# Designing a nanobody against Sphingomonas acylphosphatase

The target, acylphosphatase from Sphingomonas: MRAAHATVTGMIGRHLRITGRVQGVGYRHWFLGRAEASGLTGWVRNRADGSVEAVVQGSEETVARIVSEAGSGPPAAQVDQVETTEHVIDPMLMRFEQWPTC

The starting nanobody, numbered sequentially along its chain: EVQLQASGGGLVQAGGSLRLSCAASGSTNSIKIRAWYRQSPGKERELVAKSSKGILEYADSVKGRFTISNDAAKNTVDLQMNSLKPEDTAVYYCNAALFIRLEDVIIIRNVWGQGTQVTVSS

Structure prediction before any mutation:
């Protein structure tokens, strides 16, 4: 007997580039907490240019929610822009992580 | 390009009222969210009221006293502030979030107006 097929369909990935006053304000820690609470997989990191970069994978609903929340960020942040693009699902991403700055 | 101009601040006695207005100019078709924030000295900026597709959200501290409204003809978002208290003293900022779709790219861009001071004396 087989479970329904829902776990394969409906999963999407998006890449986010987040700009503004977003480093040194707890943004990555906040983003990790939101992503874990939503069951998303992927990663978040600082970029040398001052931006925050992330990849999120999950249901269309949960991905859309975190993209919208990324526009606000934690209280100390001042987000200017969130740019998102499609990102190919990477099945090796099994949890949500903070990655090193690059 | 979108620009926001806030107005209507001033000095008022406790229990009084003020109406803040935020006019948007430029390419305003992309605006999906309009909001008022405030910041008191030594505190972080906080959301006061937000309007998104007719859904209104208020900070608990202002519910029942403040009303956010849109005027499409004037392209403004207003904050009616009644029953003002000294703790409402702050610089008030209007904000617009633009949603821009370009092929497979979605951009959320925040635009902020200049602050307008509200001072409530006891």
């Amino acid at each position: 007997m087989r479970a329904a097929h829902a776990t394969v369909t409906g999963m999407i990935g998006r890449h986010l580039r987040i700009t503004g006053r977003v480093q040194g304000v707890g943004y990555r820690h906040w983003f990790l907490g939101r992503a874990e609470a939503s069951g998303l997989t992927g990663w978040v990191r600082n970029r040398a240019d001052g931006s925050v970069e992330a990849v999120v994978q999950g249901s269309e609903e949960t991905v859309a929610r975190i993209v919208s929340e990324a526009g606000s960020g934690p209280p100390a942040a001042q987000v200017d822009q969130v740019e998102t693009t499609e990102h190919v699902i990477d099945p090796m991403l099994m949890r949500f992580e903070q990655w090193p700055t690059c | 390009e979108v620009q926001l101009q806030a107005s209507g601040g001033g000095l008022v006695q406790a229990g009084g009222s003020l109406r803040l207005s935020c006019a948007a100019s430029g390419s305003t078709n992309s605006i999906k969210i309009r909001a008022w924030y405030r910041q008191s000295p030594g505190k972080e900026r906080e959301l006061v009221a937000k309007s998104s597709k007719g859904i209104l959200e208020y900070a608990d501290s202002v519910k029942g006293r403040f009303t956010i409204s849109n005027d499409a003809a004037k392209n403004t978002v207003d904050l009616q502030m009644n029953s003002l208290k000294p703790e409402d003293t702050a610089v008030y900022y209007c904000n617009a979030a633009l949603f821009i779709r370009l092929e497979d790219v979605i951009i959320i861009r925040n635009v902020w107006g200049q602050g307008t001071q509200v001072t409530v004396s006891s």

All structures and binding outcomes here were predicted by computer, not measured.

## I106→T + I107→H

The predicted affinity with I106→T + I107→H trailed that of the starting design. In the binder's CDR3, I106 had hydrogen-bonded through its backbone to T84 on a target strand, while I107 rested against target Q81 and E83. The variant could not be placed reliably, so I can only suggest that two polar replacements weakened a hydrophobic stretch. The starting sequence remained the working design.

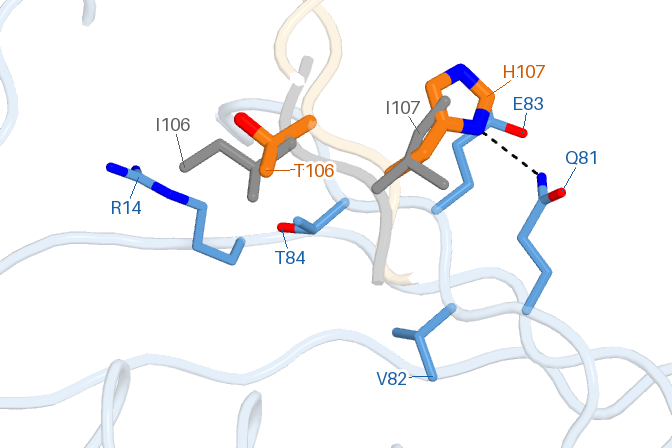
I106→T + I107→H near target Q81 to T84, with old side chains gray, new ones orange and target residues blue. Dashes in these pictures mark polar contacts in a single prediction; only those that persist from model to model count as bonds in the text.

## D104→Y + I107→T

Think of D104→Y + I107→T as a predicted downgrade to binding. CDR3's D104 had made a backbone hydrogen bond to target R14 and sat near the like-charged E86. Tyrosine removed that charge but lacked the bond and only grazed target T84 to E86. The smaller T107 still met target Q81 but no longer E83. Either loss could have outweighed any electrostatic relief.

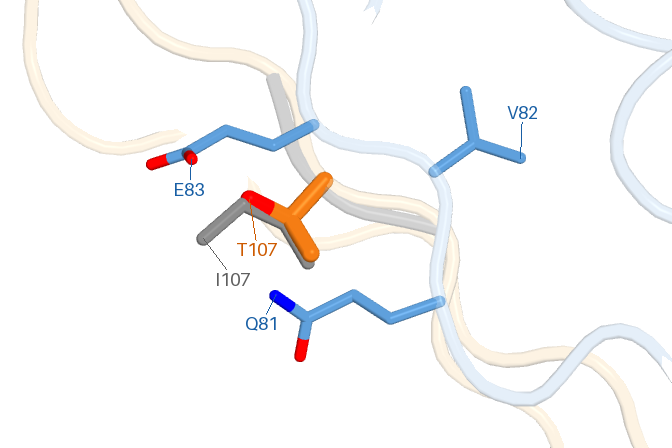
I107→T beside target Q81, V82 and E83.

## V105→F + N110→D

My read on V105→F + N110→D was a large predicted loss in affinity. In CDR3, V105 had lain against target E83 and T85. N110 had paired backbones with target D80 and hydrogen-bonded to the main chain of G71 and V79. No dependable pose emerged. Phenylalanine may have been too bulky, or aspartate, lacking asparagine's hydrogen-bond donor, may have sat badly near the acidic D80.

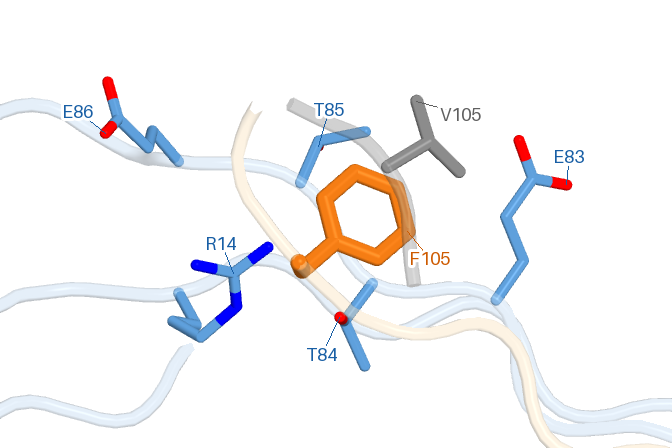
V105→F laid onto the earlier pose, near target E83, T85 and E86.

## I108→V + N110→W

The I108→V + N110→W mutant came out affinity-neutral in the predictions, and was not kept. Shortening CDR3's I108 preserved its backbone pairing with target V82 but gave up packing on V67 and V82. W110 stayed paired with target D80 and traded asparagine's other hydrogen bonds for contact with G71, V79, Q81 and V82. The broad ring plausibly made up for what was lost.

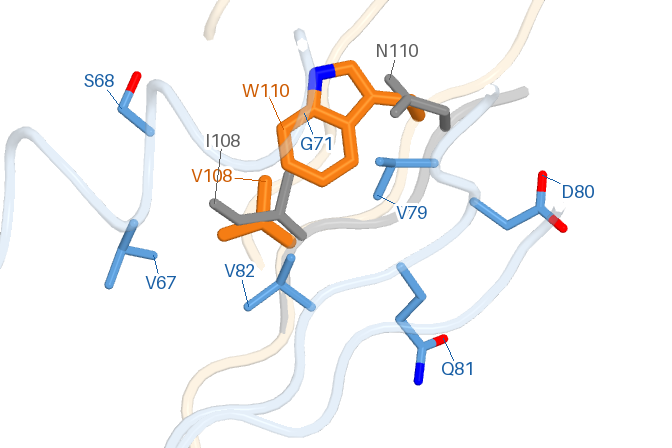
I108→V + N110→W among target V67, G71 and V79 to V82.

## D104→A + R109→I

One would expect the D104→A + R109→I variant to bind more weakly than the working design. A104 leaned on target E86, without the earlier backbone bond to R14. CDR3 position 109 only brushed target D80 and Q81, before and after. Losing a positive charge near an acidic strand might have mattered, but these contacts do not settle it.

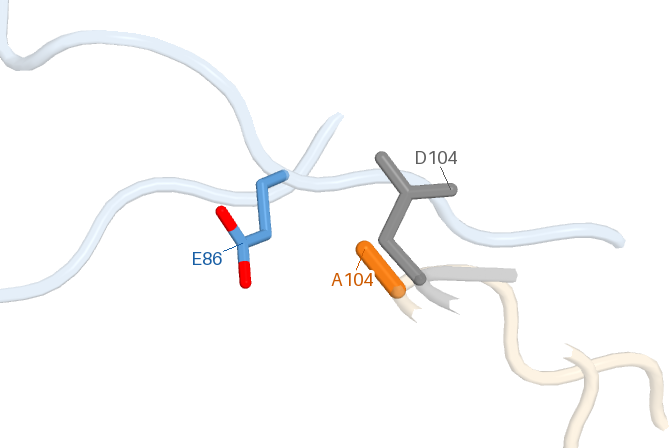
D104→A next to target E86.

## I107→L + I108→V

The computed affinity with I107→L + I108→V fell far below that of the working design. The isoleucines had covered target Q81 and E83, and V67 and V82, respectively; their replacements gave no trustworthy pose. Since V108 had been tolerated alongside W110, I suspect L107, which lacks the β-branching that favors strands. Tryptophan may, however, have masked a cost of V108.

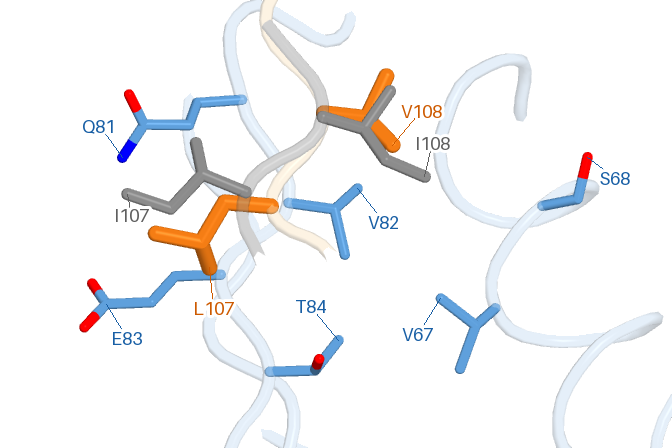
I107→L + I108→V laid onto the earlier pose, near target V67 and Q81 to E83.

## D104→V + I108→V

D104→V + I108→V amounted to a downgrade in modelled binding. The pose moved: V104 now paired with target T84, and V108 with D80, partners previously held by binder residues 106 and 110. In effect, CDR3 slid two residues along the strand. Framework E44 gained a salt bridge to target R21, apparently too little to offset the change, which included I107 leaving target E83.

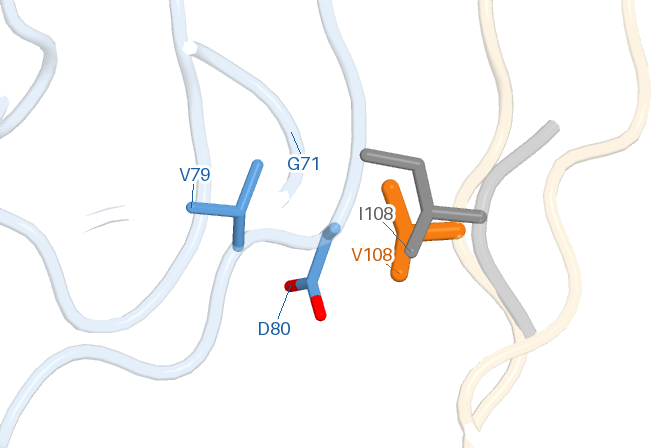
I108→V near target G71, V79 and D80, with the old binder laid onto the new pose.

## D104→R + I106→T

I read D104→R + I106→T as a steep drop in predicted affinity. The original residues had made backbone hydrogen bonds to target R14 and T84, and the variant had no convincing pose to compare. Arginine might seem a natural partner for target E86, but it could also repel R14. T106 had again appeared in a weaker variant, though never alone.

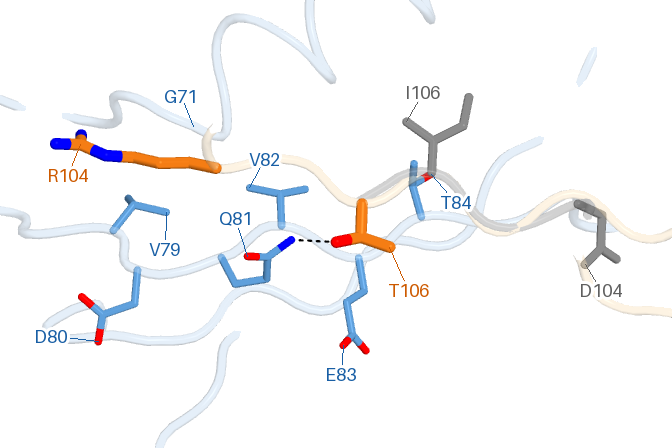
D104→R + I106→T with target G71 and V79 to T84.

## I108→V + N110→F

The predictions classed I108→V + N110→F as affinity-reducing. V108 again kept only its backbone pairing, while F110 lay against target G71, V79 and V82 in place of asparagine's polar contacts. Framework Y37 and R45 gained hydrogen bonds to target S72. Only position 110 differed from the tryptophan variant, so the smaller ring, which missed target Q81, seemed the poorer substitute.

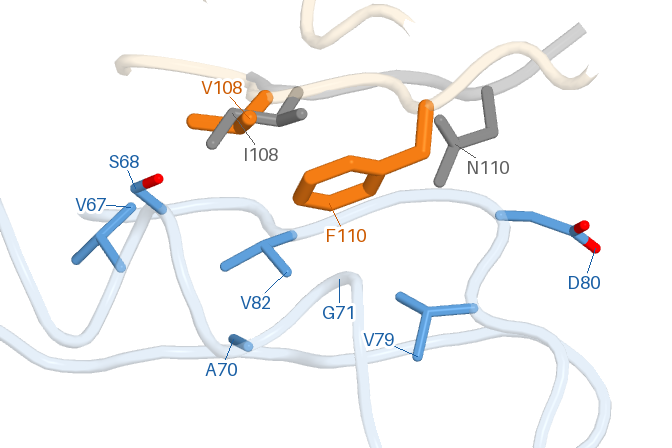
I108→V + N110→F among target V67, G71, V79, D80 and V82.

## V105→T + I106→L

With V105→T + I106→L, one would expect tighter binding than with the working design. T105 sat against target E83 and T85 as valine had, and L106 retained the backbone bonds to T84. Framework R45 picked up a hydrogen bond to the backbone of target A77. Threonine keeps valine's shape and may suit those polar neighbors better, but the largely unchanged contacts credit neither mutation. This became the working design.

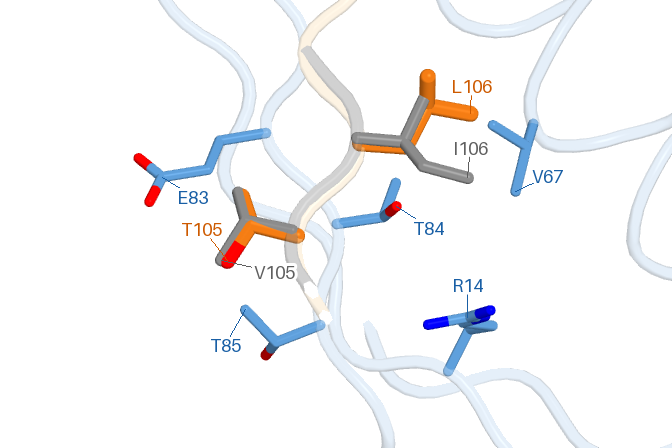
V105→T + I106→L beside target E83, T84 and T85.

## D104→E + N110→S

The affinity predicted for D104→E + N110→S lagged far behind that of the new working design. Position 104 now made only glancing contact with target T84 to E86, and glutamate did the same. S110 still paired with and touched target D80, but lost the hydrogen bonds to G71 and V79. Serine's shorter reach is the likelier explanation, although it was not tested separately.

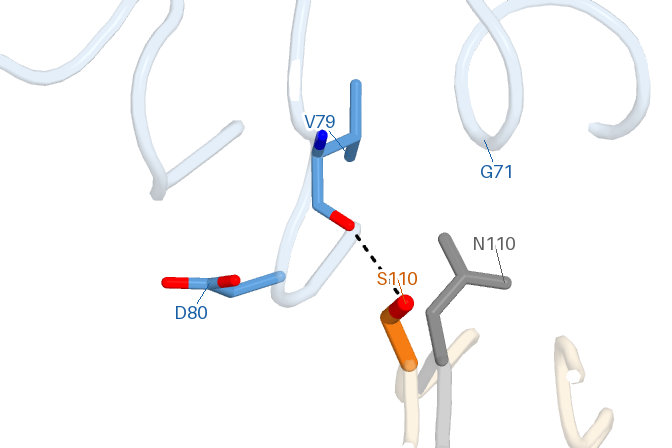
N110→S beside target G71, V79 and D80.

## L106→I + I108→M

Think of L106→I + I108→M as neutral for predicted binding. I106 kept the backbone pairing with target T84 but dropped the additional bond to that residue. M108 stayed paired with target V82, and its packing moved from V67 to G71 and V82. A flexible hydrophobic side chain evidently could be accommodated here, but the pair was not adopted.

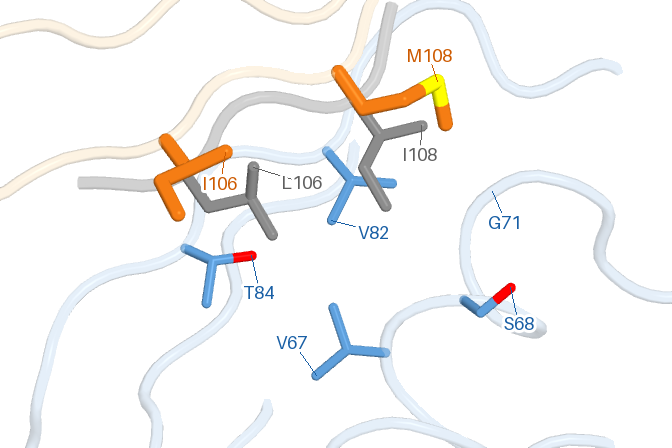
L106→I + I108→M near target V67, G71, V82 and T84.

## I107→F + I108→W

My reading of I107→F + I108→W was a severe loss of computed affinity. The isoleucines had touched target Q81, E83 and V67, with I108 also paired to V82. The variant found no reliable placement. Adjacent aromatic rings may have crowded the strand pairing, but without a pose that remains conjecture.

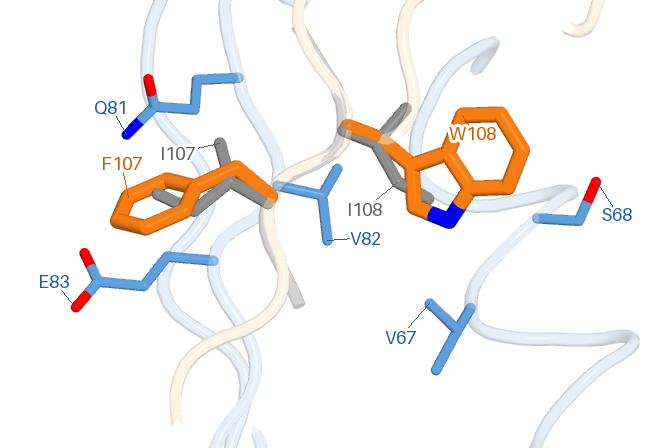
I107→F + I108→W near target V67, S68 and Q81 to E83.

## D104→V + L106→D

The D104→V + L106→D mutant was predicted to be affinity-enhancing, and became the working design. V104, like aspartate, only skimmed target T84 to E86. D106 held the backbone pairing with T84 but lost the extra bond, while binder R45 let go of target A77 and I107 of E83. These contacts do not explain the gain. Moving the negative charge away from target E86 might have helped, yet V104 had also appeared in a weaker variant, so context seemed to matter.

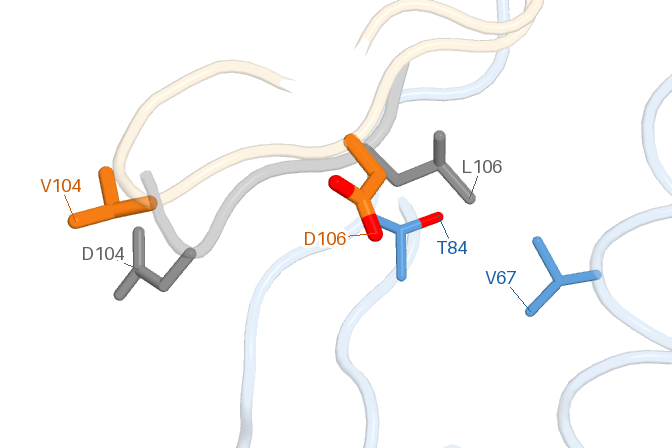
D104→V + L106→D with target V67 and T84.

## I108→V + N110→Y

One would expect I108→V + N110→Y to hold the target less tightly than the working design did. V108 lost contact with target V67, and Y110 exchanged the hydrogen bonds to G71 and V79 for packing on those residues and D80. Binder W112 reached target Q78, while framework E44 left A76. As with phenylalanine, the ring apparently did not repay the losses.

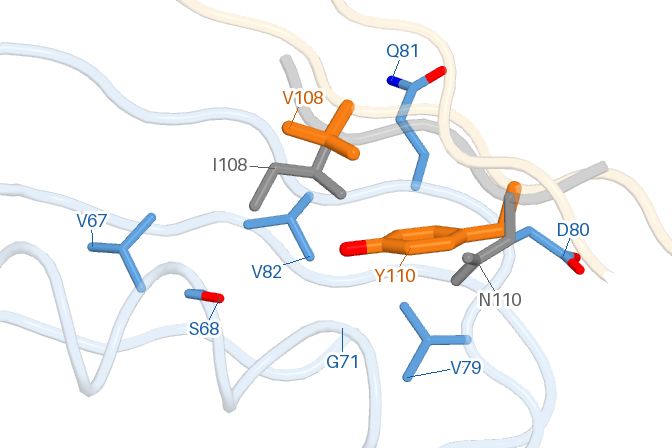
I108→V + N110→Y among target V67, G71, V79, D80 and V82.

## N29→S + F99→Y

The modelled affinity with N29→S + F99→Y roughly matched that of the working design. CDR1 position 29 had no persistent target contact with either residue. In CDR3, F99 had just grazed S68 on the target helix, and tyrosine formed a hydrogen bond to it. That bond may merely have replaced one to water. The pair was not kept.

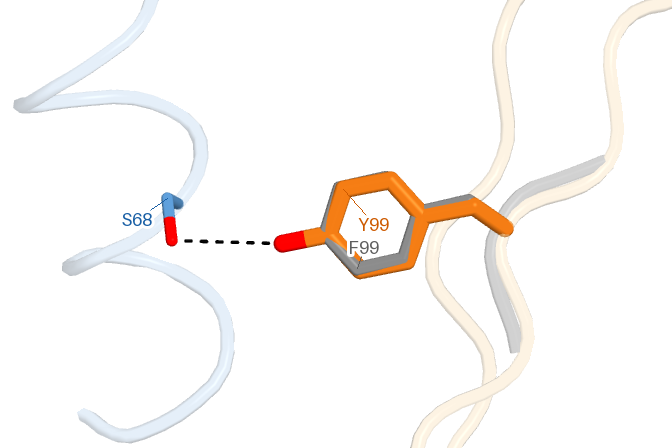
F99→Y beside target S68.

## What this target favors

The best design carried D104→V + V105→T + I106→D. It was predicted to bind far better than the start, with moderate confidence in its interface.

Its sequence: EVQLQASGGGLVQAGGSLRLSCAASGSTNSIKIRAWYRQSPGKERELVAKSSKGILEYADSVKGRFTISNDAAKNTVDLQMNSLKPEDTAVYYCNAALFIRLEVTDIIRNVWGQGTQVTVSS

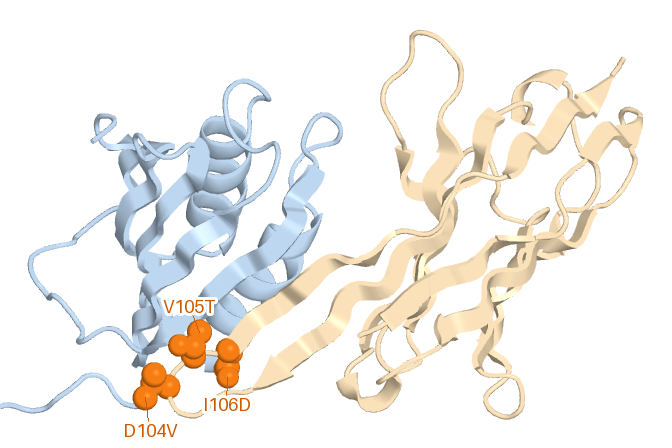
The final complex, with the target pale blue, the binder pale orange and side chains that differ from the start as orange spheres.

The predictions favor a CDR3 that runs alongside the target strand, with binder residues 106, 108 and 110 pairing backbones with target T84, V82 and D80. Framework E44 adds contact with target P75 and A76, and binder R109 hydrogen-bonds to target Q81.

For binder side chains, they favor a compact threonine or valine at 105 against target E83 and T85, isoleucine at 107 against Q81, and isoleucine or perhaps methionine at 108, near V67 and V82. Asparagine suits 110, where it reaches the backbone of target G71 and V79; only tryptophan, alongside V108, broke even. Position 106 bound through its backbone and accepted isoleucine, leucine or aspartate, while valine at 104 helped only in company with T105 and D106.

The predictions argue against replacing I107, putting threonine at 106, adding aromatic bulk at 105 or 108, or using serine or aspartate at 110. Because every trial changed two residues, these are patterns across pairs rather than verdicts on single mutations.